The target is the ribosomal silencing factor RsfS from the Bacteroidota/Chlorobiota group.

Target sequence: MASPDQTSSPEPSLRRTPENPSPVLAARVADAMADKRAMNISVIDLREVSSMADFFVLGTGESDLQVKAIANGIADHVQETCGEEPWKREGTDHLQWVVLDYVDVVAHVFLPDKREHYRIDRLWGEADSEIVPEDGDASDLDLLQDRLQQSSDPA

Starting binder sequence: MSELEQALLYLLTILGSQMTKFIIFLEETFKEKGGYDEEDLKEIKKEIKLNGKIIKEIEKVVEELNQ

Modelled complex:
């Protein structure tokens, strides 16, 4: 199967396919974080705040090596289950934070205490968010159960 | 790289990604419609407000680096 990254940074698609709606993709990202034992996994619903992304999925690794493992785990799991590559990835050289941008779902992996330093609460505090319980399943979150029944596809 | 410098880089990364998506939205909408209707203008204002919040946080980080 050809790599989705073949167009040398294609323009990001603002469309999500019916097979991989953004709540499904967000759940797959969160599952991959949990599989790598990320801490403080949460989902932020940006749909009321921005049209350029639907969800941010946040997680924390305790070391730069775990941040790398979490980021690689996300990329592998999303490719395996959804057939997607990130449109953009940043931070893989320093591992203080890593961003994997799937256009309407963006994964953020941080070292501890970085969410406070990186202004997460100030920027996204008006958006609805949910914490993935340690023994829970991301697909069960209320935010991801909103199957977009009244919303059209990404605006 | 210091902790504040990493925060600056992170915030600029997020701003850059959101701005790229926003520019693409603007170009495609104009190409298809020849302009922006009332719903489009609401979305434009929402994105400008969000980008403004990110820029304000970047300003705070830069001020902290001055200390």
């Amino acid at each position: 199967m050809a790599s989705p990254d073949q167009t040398s940074s294609p323009e990001p698609s603002l469309r999500r396919t019916p097979e991989n709606p953004s709540p499904v993709l967000a759940a797959r990202v969160a599952d991959a974080m949990a599989d790598k034992r990320a801490m403080n996994i949460s989902v932020i619903d940006l749909r009321e705040v921005s049209s350029m992304a639907d969800f941010f999925v946040l997680g924390t690794g305790e070391s730069d090596l775990q941040v790398k493992a979490i980021a690689n785990g996300i990329a592998d799991h999303v490719q395996e289950t959804c057939g997607e590559e990130p449109w953009k990835r940043e931070g893989t050289d320093h591992l203080q934070w890593v961003v994997l941008d799937y256009v309407d779902v963006v994964a953020h992996v941080f070292l501890p205490d970085k969410r406070e330093h990186y202004r997460i609460d100030r920027l996204w505090g008006e958006a609805d968010s949910e914490i993935v319980p340690e023994d829970g399943d991301a697909s069960d979150l209320d935010l991801l159960q909103d199957r977009l029944q009244q919303s059209s596809d990404p605006a | 790289m210091s902790e504040l410098e990493q925060a600056l880089l992170y915030l600029l990364t997020i701003l850059g990604s959101q701005m790229t998506k926003f520019i693409i939205f603007l170009e495609e909408t104009f190409k298809e419609k020849g302009g922006y209707d009332e719903e489009d203008l609401k979305e434009i204002k929402k994105e400008i407000k969000l980008n403004g919040k990110i820029i304000k946080e970047i300003e705070k980080v830069v001020e902290e680096l001055n200390q």

All structures and binding effects here are computational predictions, not experimental measurements.

What happens with Y10->Q, in the binder's first helix?

Prediction: Computed binding drops sharply, and the starting design remains the reference. Y10 lies against target W97, F110, Y118 and I120 and hydrogen-bonds to H108. With glutamine, the model cannot place the binder reliably. Glutamine can form hydrogen bonds too, but probably cannot replace a broad ring in this largely aromatic patch.

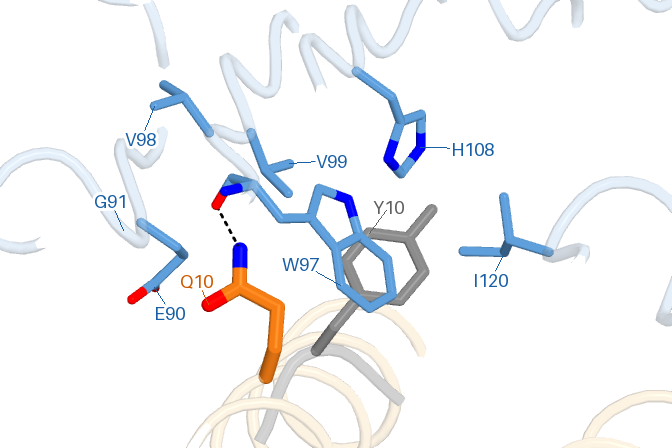
Y10->Q, with the old side chain in gray, the new one in orange, and target residues including W97, H108 and I120 in blue. Throughout, dashed lines are the polar contacts of just the one model drawn; some don't hold up in repeat predictions, and the text doesn't count them.

How does the binder fare with K21->F, further along that helix?

Prediction: It is far less likely to bind, by the model. K21 touches target M52, W87 and V103, forms a salt bridge with D101 and hydrogen-bonds to the V103 backbone. The variant has no dependable bound structure. Phenylalanine offers nonpolar surface but can make neither polar interaction, which suggests that lysine's charged tip matters.

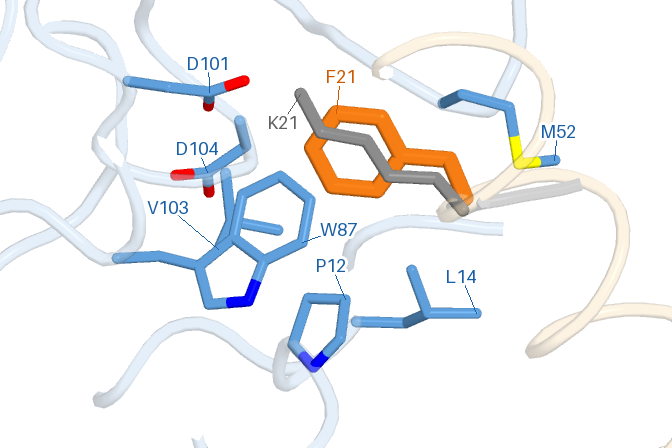
K21->F, overlaid on the reference pose, with target M52, W87, D101 and V103.

What if I14->L and I24->R are combined in the first helix?

Prediction: The variant ranks lower than the reference. Binder residue 14 trades contact with target W124 for F56. Binder I24 had no consistent partner, and R24 only grazes target E11 and W87. Binder E3 also loses target H117, and binder L9 loses target W97. The helix may sit differently, but neither change can be blamed alone.

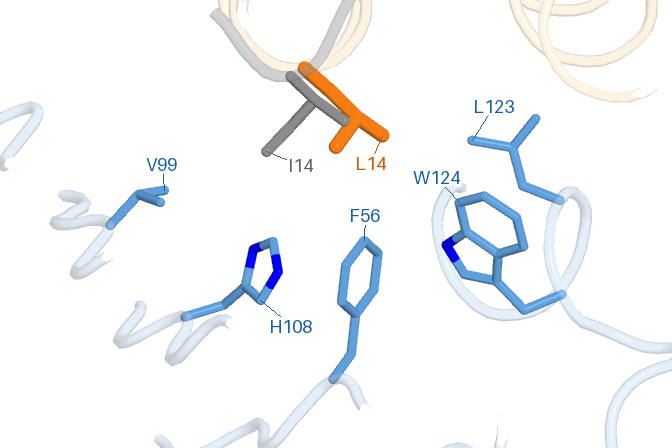
I14->L among target F56, V99, H108 and W124.

What does E3->Q do near the binder's N-terminus?

Prediction: Computed binding is about the same, so the reference keeps E3. Glutamine retains the packing and hydrogen bond with target H117 but, being neutral, gives up the salt bridge to target K114. Binder F22 also loses touch with target M52. The salt bridge appears dispensable in this setting.

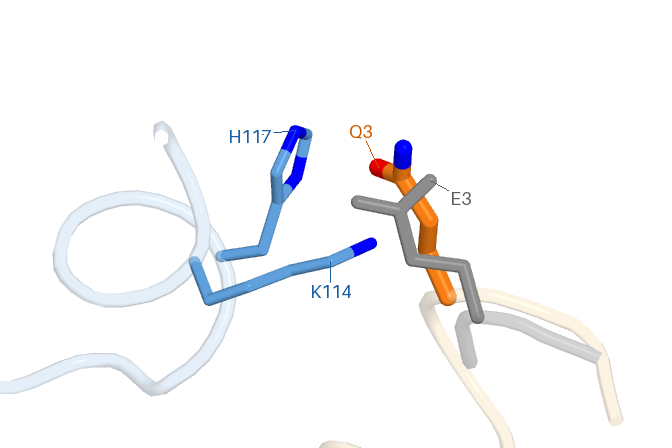
E3->Q beside target K114 and H117.

What is the effect of L50->F, in the binder's second helix?

Prediction: This is a large predicted gain, and the variant becomes the reference. L50 touched target V49 and W124; F50 keeps these and also reaches L46, S50 and F56. The larger ring plausibly fills this mostly hydrophobic pocket more completely. Elsewhere, binder I14 gains target V99 and H108, and the backbone of binder E43 hydrogen-bonds to target S51. Binder E3 loses its hydrogen bond to target H117, and binder I54 its contact with target L123.

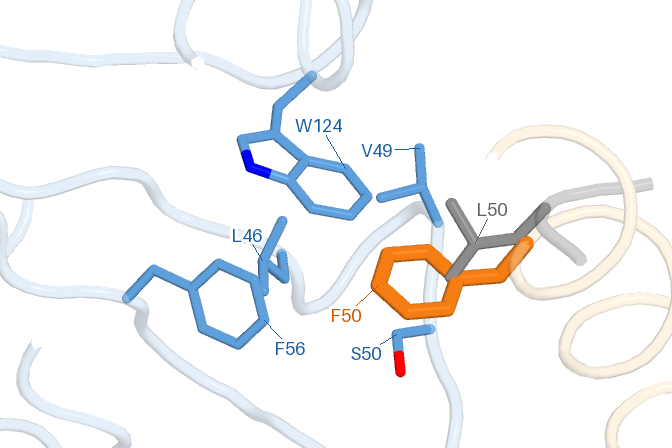
L50->F with target L46, V49, S50, F56 and W124.

How do T13->F and S17->Y, a turn apart in the first helix, perform together?

Prediction: The variant is expected to be a much weaker binder. Binder residue 13 keeps target W97 and exchanges E90 for V99. Binder S17 touched target W87 and hydrogen-bonded to K88, whereas Y17 meets E90 and V99 and hydrogen-bonds to D101. Although other contacts appear, binder Q6 and L9 lose their hold around target Q96 and W97. The added bulk may dislodge that end of the helix, though the rings' separate effects are unknown.

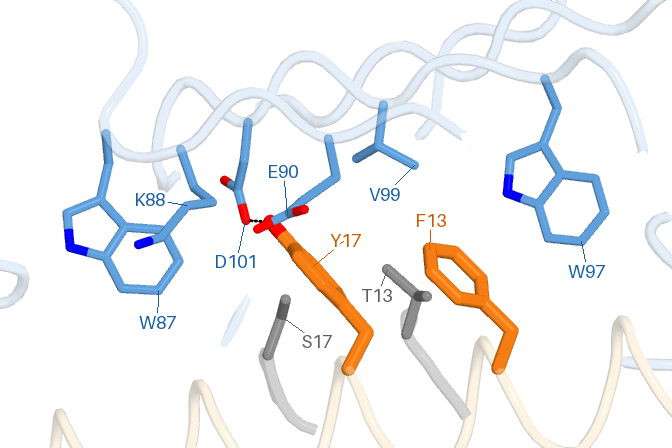
T13->F and S17->Y with target W87, K88, E90, W97, V99 and D101.

What follows from K46->R in the second helix?

Prediction: The ranking hardly moves, and K46 stays. Lysine runs along the target loop from E48 to S51 and hydrogen-bonds to the R47 backbone. Arginine touches target V49 and bonds to S51 instead, while binder E43 and E47 lose hydrogen bonds to the loop. Either long, positive side chain seems acceptable.

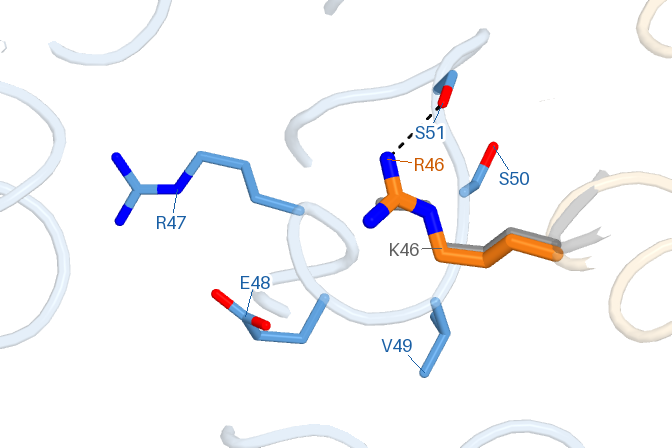
K46->R alongside target residues R47 to S51.

Where does a variant with Q6->E in the first helix and E43->A in the second rank?

Prediction: It ranks about level with the reference and is not carried forward. Binder Q6 touched target Q96 and hydrogen-bonded to W97; E6 instead forms a salt bridge with K114 and touches Y118. Binder A43 loses the side-chain hydrogen bond to target S51 but keeps the one made by its backbone. The changes could each be neutral, or could offset one another.

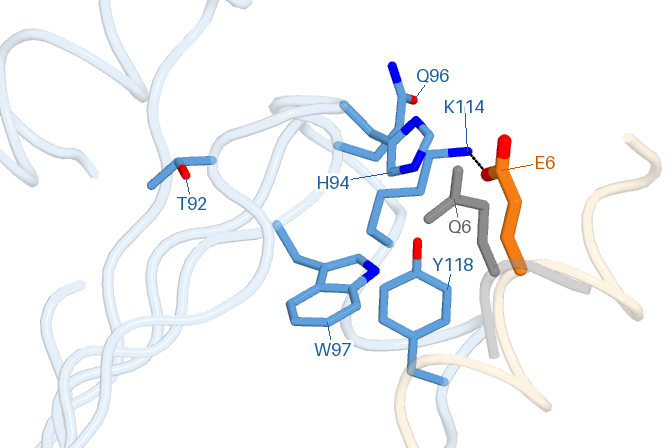
Q6->E near target Q96, W97, K114 and Y118.

What about a tryptophan in each helix, E3->W and K49->W?

Prediction: The result is a large predicted loss. In the reference, binder E3 pairs with target K114, while binder K49 has no lasting contact. The model finds no trustworthy arrangement for the variant, so contacts cannot identify the cause. Since E3->Q was tolerated, bulk at position 3 or the change at 49 seems a likelier explanation than the missing negative charge.

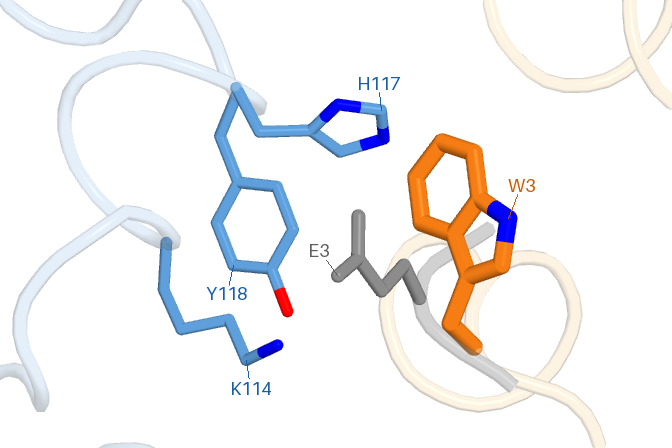
E3->W, overlaid on the reference pose, with target K114, H117 and Y118.

How does the first helix respond to E3->D with Q6->F?

Prediction: Computed binding goes up, and both changes enter the reference. D3 keeps the salt bridge to target K114 and adds contact with Y118, although it lies near the like-charged D113. F6 spreads over target H94, Q96, K114 and Y118, with a backbone hydrogen bond to W97 replacing the glutamine's bond. Binder I14 also regains target W124. The ring's wider coverage may help, but neither change is tested alone.

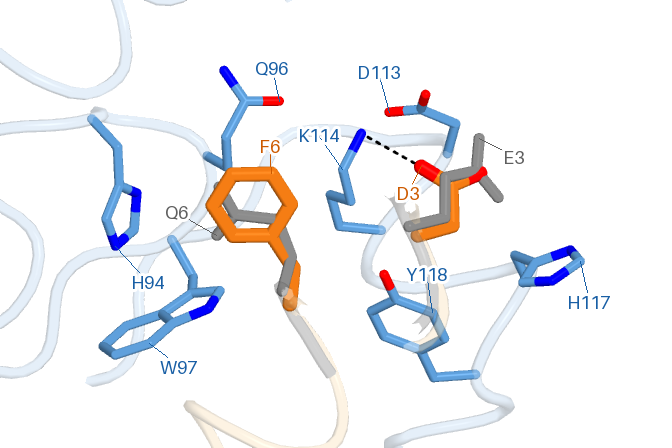
E3->D and Q6->F with target H94, Q96, W97, D113, K114 and Y118.

What does S17->T do in the middle of the first helix?

Prediction: The variant is about as likely to bind, by the model, and the reference is unchanged. Serine only brushes target W87, K88 and D101. Threonine, with its extra methyl group, rests more firmly on W87 and K88, but the closer contact brings no clear benefit.

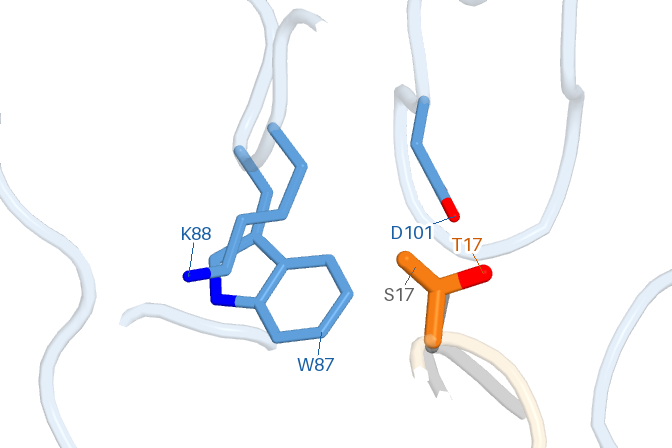
S17->T beside target W87, K88 and D101.

What happens with E57->V, toward the end of the second helix?

Prediction: The variant ranks far lower. Both glutamate and valine touch target L123, while binder F50 loses contact with target F56. The contacts at position 57 do not explain so large a loss. Valine's poor helix propensity could contribute, as could removing a negative charge near target R119 and R122, which E57 paired with in the starting design.

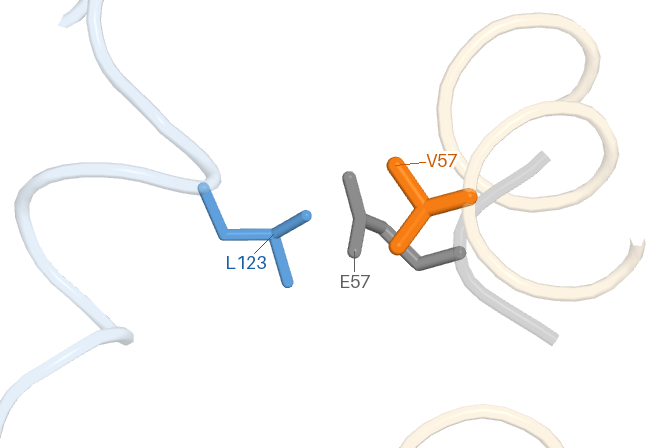
E57->V next to target L123.

Back in the first helix, how does S17->N compare with the reference?

Prediction: It is expected to be a stronger binder, and N17 is carried forward. In place of serine's glancing contacts, asparagine settles against target K88. A compact polar amide may suit this spot among charged target residues. Threonine also reached K88 without a gain, however, so contacts alone do not explain the difference.

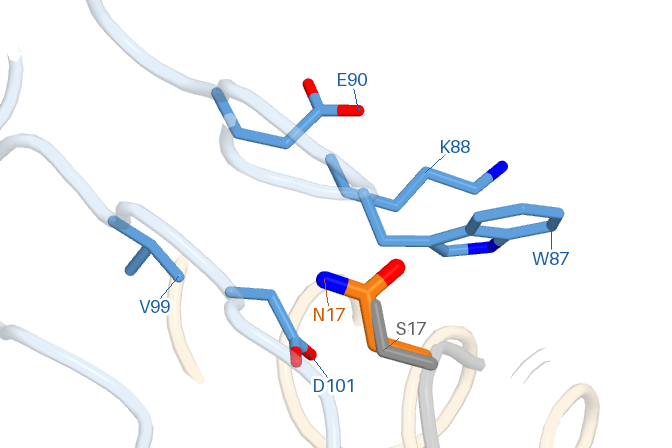
S17->N with target W87, K88, E90, V99 and D101.

What comes of pairing N17->M with E47->Q in the second helix?

Prediction: Computed binding goes down. M17 extends beyond target K88 to W87, E90, V99 and D101. Q47 keeps glutamate's hydrogen bonds to target S50 and the backbone of S51 and M52. Binder K60 now approaches the like-charged target R122, while binder D3 moves away from target D113. Methionine may be a poor match for its charged neighbors, but the charge lost at 47 could also matter. Touching more residues does not ensure a higher rank.

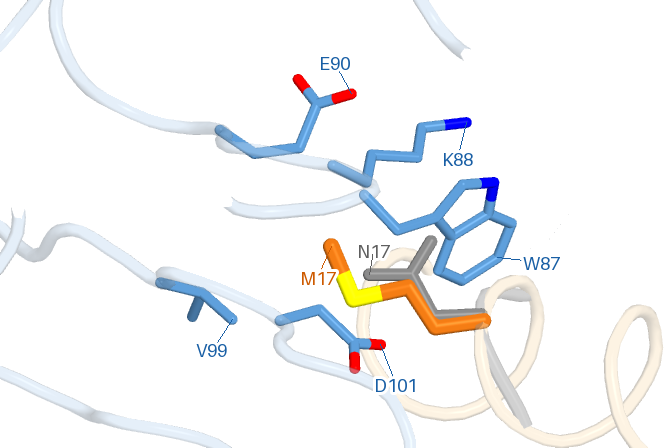
N17->M among target W87, K88, E90, V99 and D101.

How does the binder fare with E57->L?

Prediction: It is much less likely to bind, by the model. E57 rests on target L123, but the leucine variant yields no reliable complex. Leucine is both hydrophobic and comfortable in helices, so helix propensity cannot explain this result and valine's together. Loss of the glutamate's carboxylate is a more plausible common cause.

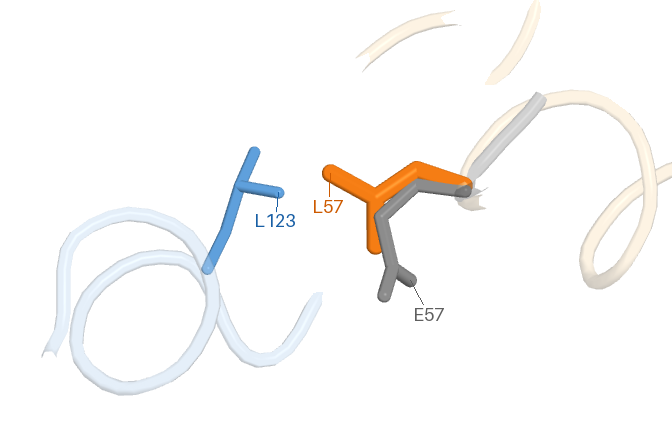
E57->L, overlaid on the reference pose, with target L123.

What if D3->H and E57->D are made together, one in each helix?

Prediction: The pair brings a large predicted loss. In the reference, binder D3 forms a salt bridge with target K114 and a hydrogen bond with H117, and binder E57 touches target L123. The variant's placement is too uncertain to read contacts from. Aspartate keeps the charge at 57 with a shorter reach, so length may matter there, but the histidine could equally be responsible.

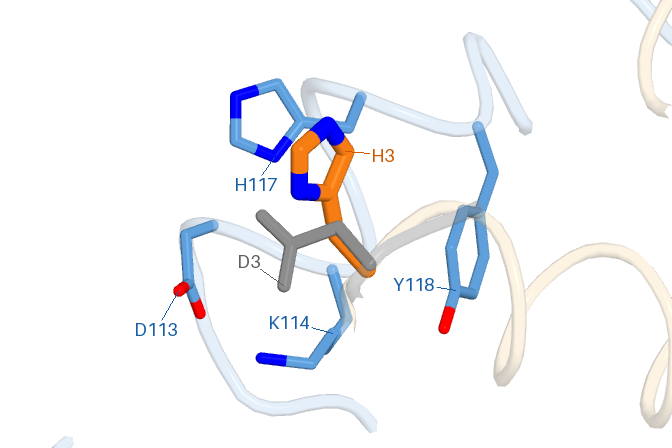
D3->H, overlaid on the reference pose, with target D113, K114, H117 and Y118.

What is the effect of I14->Q in the first helix with E43->R in the second?

Prediction: The variant ranks lower, and neither change is kept. Binder I14 sits against target V99, H108 and W124, whereas Q14 only skims F56, V99, V106 and H108. Binder R43 retains just the backbone hydrogen bond to target S51, and binder N17 loses target K88. A polar amide probably suits the hydrophobic patch at 14 poorly, though arginine's share is not isolated.

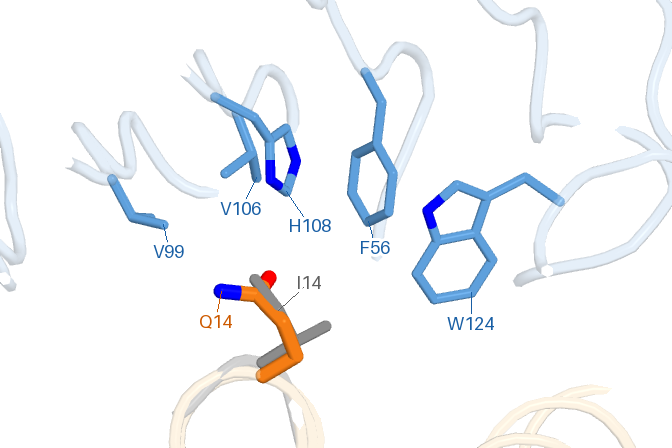
I14->Q with target F56, V99, V106, H108 and W124.

The best design overall carries E3->D, Q6->F, S17->N and L50->F. It ranks far above the start, and its interface is predicted with confidence.

Final binder sequence: MSDLEFALLYLLTILGNQMTKFIIFLEETFKEKGGYDEEDLKEIKKEIKFNGKIIKEIEKVVEELNQ

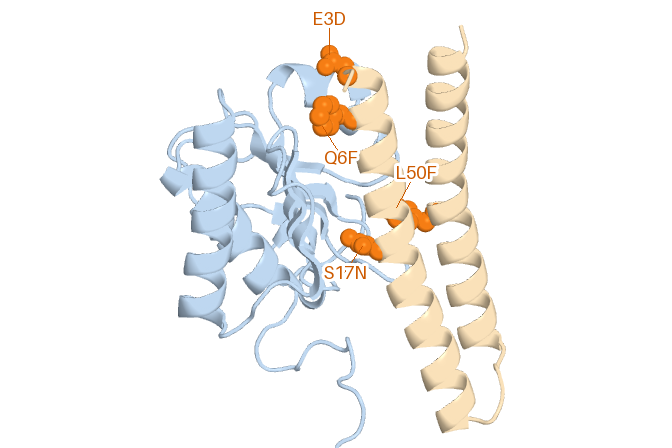
The whole final complex, with the target in pale blue, the binder in pale orange and side chains that differ from the start as orange spheres.

Against RsfS, the predictions favor a binder with well-fitted aromatic and hydrophobic side chains at the center of its interface. Binder position 50 does much better with phenylalanine than leucine in the pocket formed by target L46, V49, F56 and W124. Binder position 10 favors tyrosine, which lies against target W97 and F110 and hydrogen-bonds to H108. Binder I14, against target V99 and W124, and binder F6, against target H94 and Q96, are also favored, though that evidence comes from paired changes.

Around this center, the predictions favor particular polar residues on the binder: lysine at 21 to pair with target D101, asparagine at 17 beside target K88, and glutamate at 57, despite its sparse contacts. Binder E43, K46 and E47 hydrogen-bond along the target loop from R47 to M52, with some latitude at 43 and 46. Binder position 3 accepts a modest acidic or amide side chain near target K114 and H117.

The predictions argue against replacing binder K21 or E57 with hydrophobic residues, or Y10 with glutamine. Less certainly, since these changes came in pairs, they also disfavor rings at binder positions 3 and 13, bulky side chains at 17, and leucine or glutamine at 14.